# A minibinder against a Micrococcales acetyltransferase

Our target is an acetyltransferase from Micrococcales.

Target sequence: MEFPSQISIGNNVFLNRGTLLTARAPISVGDDCLIGPYSIVNSGDHSFDTLDTPIRKQKHKFSAISIGRDVWIGAHVTILRGVTIGDGAVIAAGSVVRDDVSPKTVVAGVPARPVKLRGE

Starting binder: SELLKRIIQTELDAAQQQLADAKASGSEREKQLAIMSANPALEVFANDMSDEMRARFEALIADVRQ

Predicted complex (target, then binder):
């Protein structure tokens, strides 16, 4: 893990093989979460806000990621900076999460979009 | 819906790969994680899953437990 002092992980959290938490800003994971294999949680990124400067020379953007309790994250998921994932949410395998996810909501795709509520 | 069927198939494919990797590793921890990772699909997609897809998930889980 890069910058481990910025990562907070609750109780009964299971991180599968190949999962990477890269904390350029704080990353928190609530209790009872399951994160599938080869998933990435990355709270930083390069800026591309201007066309006059190459991306590699632009400033990094950092924004905290908050993952609630009882969240199921599938295999090969990418969680981007600044995302809040509500309690009980489900992130389907292969998804890229760019936007906040409401509690108990199942999201899927690139970018991830709501597809159902849990229990429906 | 056809979207949910595609999502469920992706979960099945991921579960198959994870279970295969766990069996190849011989690691009991990896086997338990693979079972834990496959089980939520059975709950979350219970009303969206065909009988065939459900049977495939259940067979994968049972295979690892043996």

The structures here are models, so every effect on binding is a prediction rather than a measurement.

## The binder's helices and the target's N16–R17 loop

We begin with A22L, in the binder's first helix, where the alanine makes no lasting contact with the target. This variant is strongly disfavored by the calculation. The leucine only grazes the target's R17, while the binder's E30 picks up a salt bridge to that arginine. Those contacts don't explain so large a drop. We keep the starting design as the parent sequence, the one that each new variant is built on and compared with.

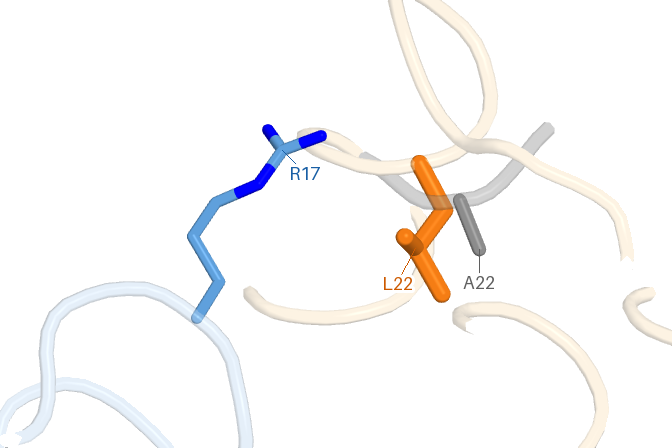
The A22L swap beside the target's R17, with the old side chain in gray, the new one in orange and target residues in blue. The close-ups each come from a single predicted structure, whose polar contacts are dashed; the description keeps to bonds found in a majority of the models.

Now look at the third helix and the swap A55G. This alanine also has no steady partner on the target. The calculation is essentially indifferent, and the parent stays as it is. Glycine makes no lasting contact either, and although it generally weakens helices, no clear cost shows up here.

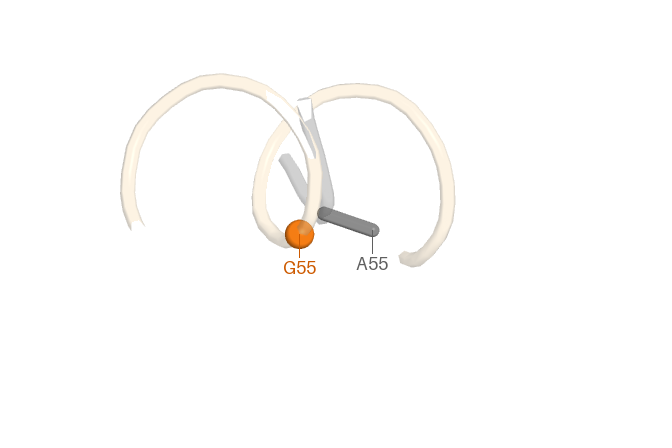
The A55G swap, with no target residue near enough to be drawn.

In the second helix we have S37Q, where the serine hydrogen-bonds to the target's N16. The calculation strongly favors this variant, and it becomes the parent sequence.

Glutamine keeps the bond to N16, rests against the target's G36, and adds hydrogen bonds involving the backbone at the target's W72 and I73. Nearby, the binder's P40 now meets the target's L34, and the binder's A41 meets W72. The likely reason is reach: a longer side chain, tipped with an amide that both donates and accepts hydrogen bonds, can link target loops that serine cannot span.

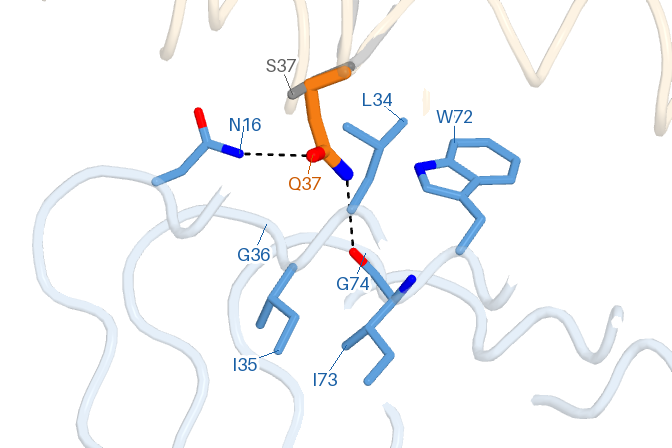
The S37Q swap among the target's N16, L34, G36, W72 and I73.

With Q37 in place, we try S25E in the first helix, where the serine just brushes the target's R17. The result is about even with the parent, so the swap is left behind. The glutamate does form a salt bridge with R17. Perhaps this pair is exposed enough that water serves both charges nearly as well as they serve each other.

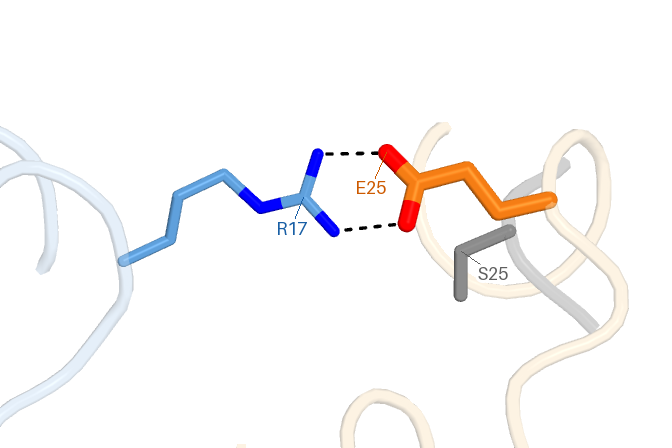
The S25E swap next to the target's R17.

In the same helix comes Q18E. The binder's glutamine hydrogen-bonds to the target's N16 and leans against its P37. This one is heavily disfavored by the calculation, and we keep Q18. Glutamate preserves the contact with P37 but loses the hydrogen bond. Notice that the two side chains have almost the same shape, which points to chemistry: glutamate cannot donate a hydrogen bond, and it brings a charge that finds no partner here.

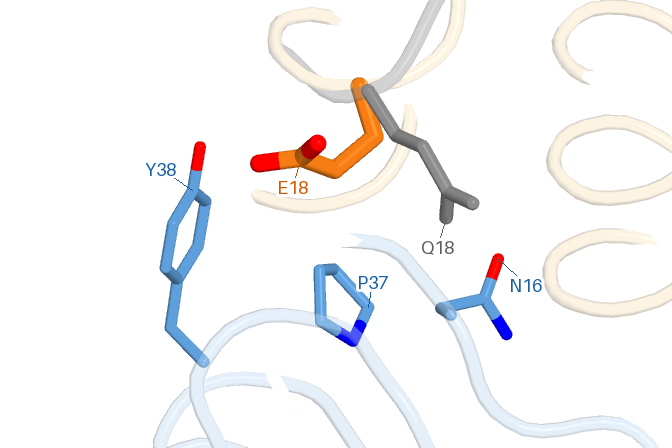
The Q18E swap near the target's N16, P37 and Y38.

## The target's C-terminal stretch and its R17

Let's move to the loop after the binder's second helix. N47K replaces an asparagine that lightly touches the target's G119 and E120. The calculation has no real preference, and N47 stays. Lysine hydrogen-bonds to the backbone of G119, and the salt bridge from the binder's E30 to the target's R17 appears again, but the binder's F45 loses contact with the target's K116. The gains and the loss may simply cancel.

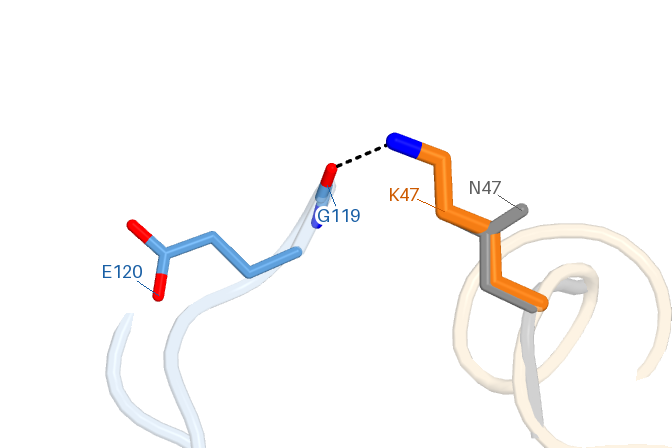
The N47K swap beside the target's G119 and E120.

One position along is D48Y. The aspartate lies against the target's K116 and forms a salt bridge with it. The tyrosine variant is disfavored by a wide margin, so we hold on to D48. The model cannot place this variant with confidence, which leaves no new contacts we can trust. Plausibly, a bulky neutral ring is a poor substitute for a small negative group beside that lysine.

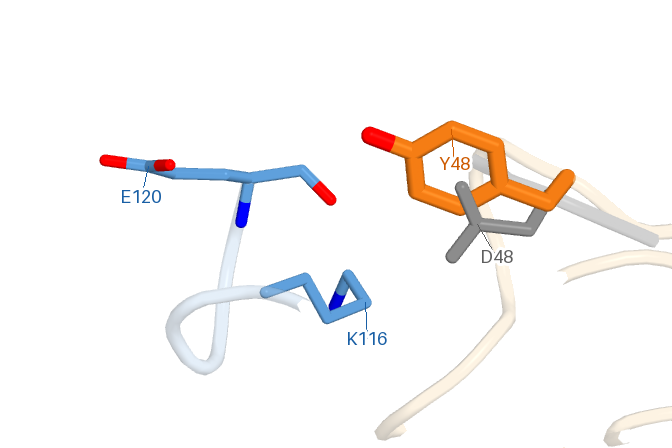
The D48Y swap near the target's K116 and E120.

Back in the second helix, E30T shortens a glutamate that, in the parent, only skims the target's R17. The variant comes out roughly level, and we leave the parent alone. Threonine has no steady contact with the target. Since the swap rules out a salt bridge from this position at no clear cost, that pairing looks dispensable.

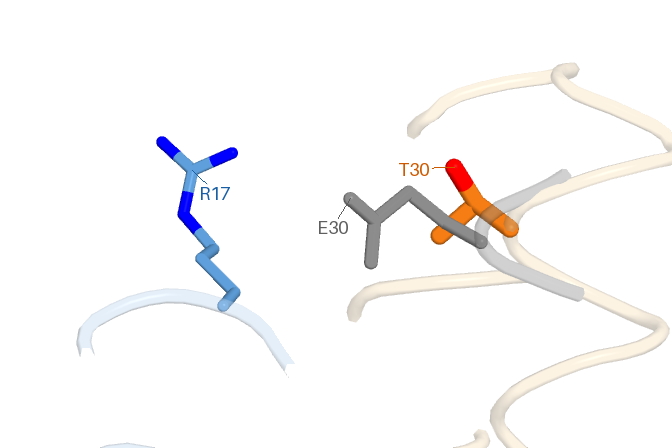
The E30T swap and the target's R17.

## Around the target's W72, V115 and K116

We return to binder position 37 with Q37W. Recall that the glutamine touches the target's G36 and hydrogen-bonds with its N16, W72 and I73. The calculation comes down hard against tryptophan, so Q37 remains.

The ring keeps only the contact with G36. In the binder's first helix, Q18 loses its hold on the target's N16 and P37, and E11 no longer sits snugly against the target's A93. The E30 bridge to the target's R17 forms, but does not make up for this. Taking serine, glutamine and tryptophan together, the site seems to suit a slender polar side chain of some length, while a big ring may push the neighboring helix away.

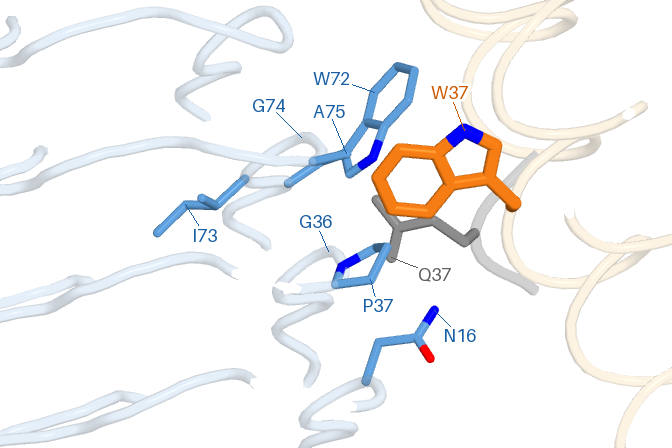
The Q37W swap among the target's N16, G36, P37, W72 and I73.

Near the binder's N-terminus, L3Q changes a leucine that makes only glancing contact with the target's V115. It is neither favored nor disfavored to any real degree, and we stay with L3. Glutamine touches V115 just as lightly, so this position probably contributes too little for its polarity to matter.

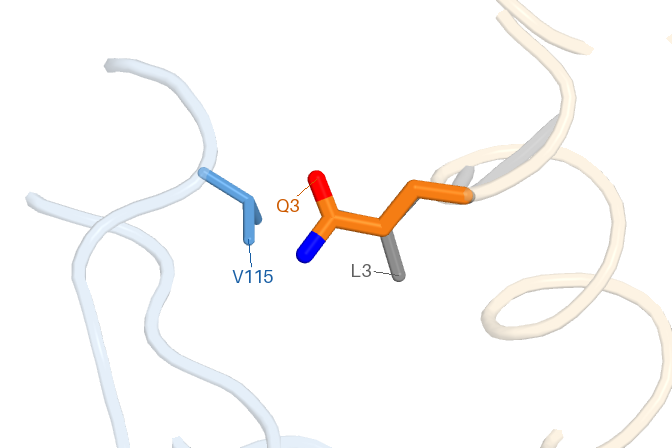
The L3Q swap beside the target's V115.

Next is D48F, again replacing the loop aspartate that pairs with the target's K116. Phenylalanine is strongly disfavored by the calculation, and the parent is unchanged. As with tyrosine, no reliable bound arrangement emerges, so tyrosine's hydroxyl is unlikely to have been the problem. Both swaps remove the charge and add a ring, and we can't separate those two effects.

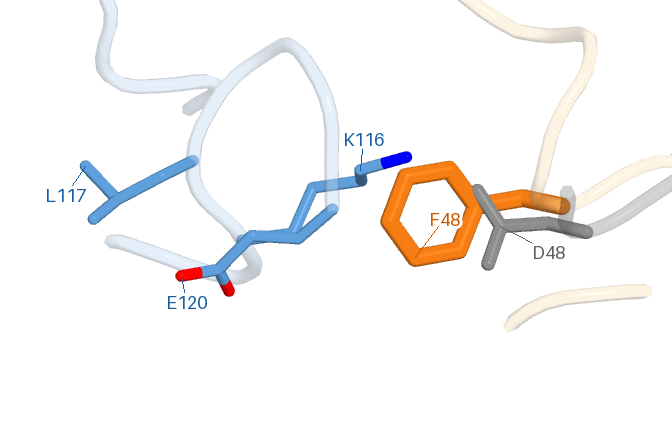
The D48F swap, with the variant laid onto the parent's pose, near the target's K116, L117 and E120.

Now consider E11M in the first helix. The glutamate nestles against the target's W72 and A93 and hydrogen-bonds to the backbone of A93. The calculation favors the parent by a long way, so E11 stays.

Methionine still meets W72 and now touches the target's A92, but the hydrogen bond is gone. Elsewhere, the binder's E43 loses its salt bridge to the target's R118, while the binder's E30 and L33 gain contacts with the target's R17 and N16, respectively. My reading is that the carboxylate fixes this helix to the target's backbone, and hydrophobic contact alone cannot do that job.

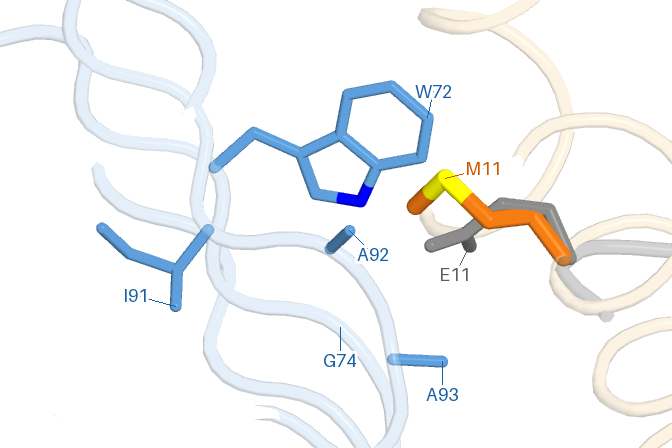
The E11M swap among the target's W72, G74, A92 and A93.

## The target's F14, A93 and the surface between

L33F takes us to the second helix, where the leucine rests on the target's F14. This swap is sharply disfavored by the calculation and is not carried forward. Phenylalanine touches both F14 and the target's N16, and E30 again bridges to the target's R17. But one helical turn away, the binder's Q37 loses its hydrogen bonds with the target's N16 and W72, along with its contact with G36. The larger ring may be gaining surface at its neighbor's expense.

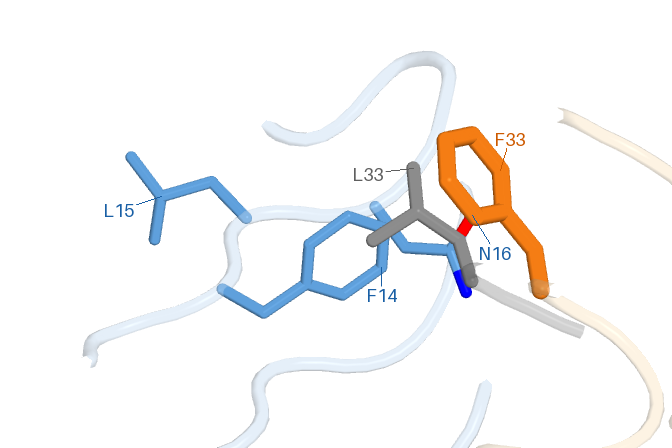
The L33F swap beside the target's F14, L15 and N16.

With E11R we revisit the glutamate that touches the target's W72 and bonds to the backbone of its A93. Here the calculation strongly disfavors the variant, and we retain E11. The model finds no dependable pose, so any explanation is tentative. Arginine is longer and oppositely charged, and its side chain cannot accept a backbone hydrogen bond as glutamate does. That fits what we saw with methionine.

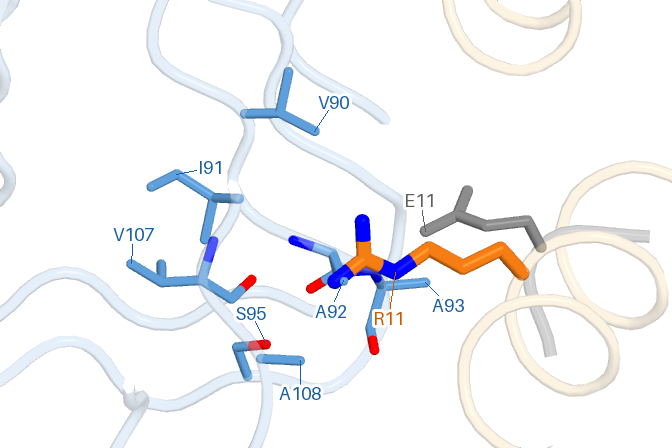
The E11R swap, with the variant laid onto the parent's pose, near the target's V90, A92, A93 and A108.

Then there is P40K in the second helix, where the proline sits against the target's L34 and W72. This variant is favored by the calculation, and it becomes our parent sequence.

Lysine keeps contact with W72 and forms a salt bridge with the target's D70, though it also comes close to the positive charge of the target's R118. The binder's Q37 shifts toward L34, giving up its contact with the target's G36 and its backbone hydrogen bonds at W72 and I73. The binder's L33 reaches the target's N16, and E30 pairs with the target's R17.

The D70 bridge is a likely contributor, and removing a proline may also steady the helix. This one swap can't tell us how much each matters.

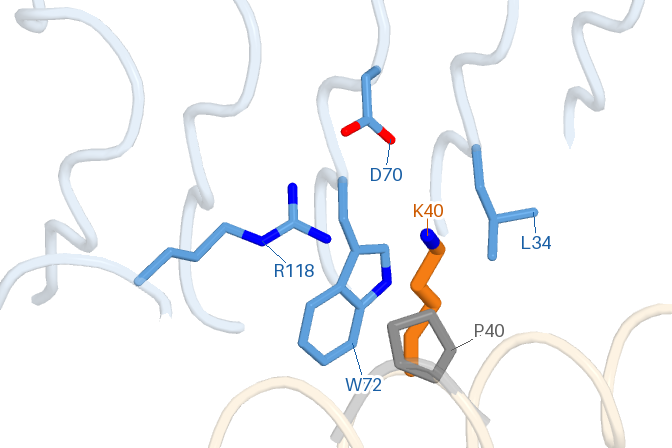
The P40K swap among the target's L34, D70, W72 and R118.

On the parent carrying Q37 and K40, we try T10V. This first-helix threonine lies against the target's A93. The calculation sees little difference, so T10 stays. Valine, which has nearly the same shape, makes the same contact, suggesting that the hydroxyl does little here.

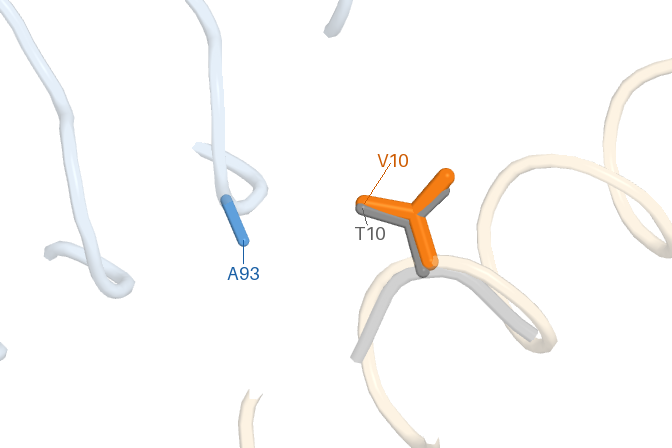
The T10V swap next to the target's A93.

## The whole interface

The best design overall carries S37Q and P40K. The calculation strongly favors it over the starting binder, and its interface is modeled with confidence.

Final binder: SELLKRIIQTELDAAQQQLADAKASGSEREKQLAIMQANKALEVFANDMSDEMRARFEALIADVRQ

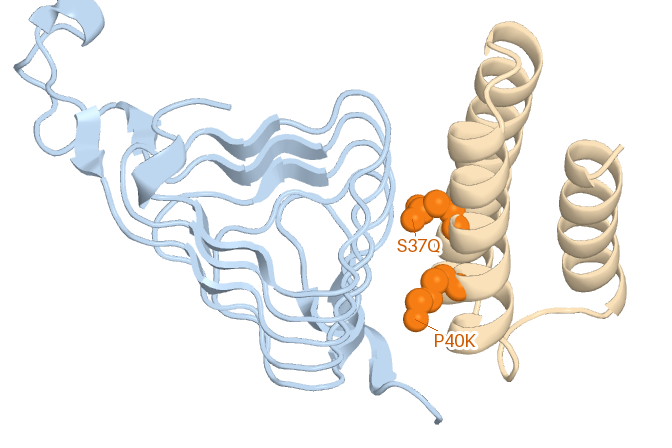
The whole final complex, with the target in pale blue, the binder in pale orange and the side chains that differ from the start as orange spheres.

So what does this target want? The predictions favor a binder that surrounds the target's W72 and places well-matched polar groups nearby. At binder position 37, that means glutamine, which in the final model touches the target's L34 and hydrogen-bonds to W72. At position 40, it means lysine, lying along W72 and reaching the target's D70. They also favor keeping the binder's E11 for the backbone of the target's A93, the neutral amide of Q18 for the target's N16, D48 for the target's K116, and the modestly sized L33 for the target's F14.

Hydrophobic contacts fill out the modeled interface. The binder's L4 and I7 cover the target's A108, V115 and K116, the binder's M36 meets the target's F14 and L34, and the binder's V44 and F45 cover the target's W72, V90 and V106. The binder's E43 adds a salt bridge to the target's R118. None of these binder positions is swapped here, so their importance is inferred from contacts alone.

Binder positions 3, 10, 25, 30, 47 and 55 tolerate the swaps we tried, and a salt bridge to the target's R17 brings no clear predicted gain by itself. What the predictions tell us to avoid is an aromatic ring at binder position 33, 37 or 48, leucine at 22, a negative charge at 18, and methionine or arginine in place of the glutamate at 11.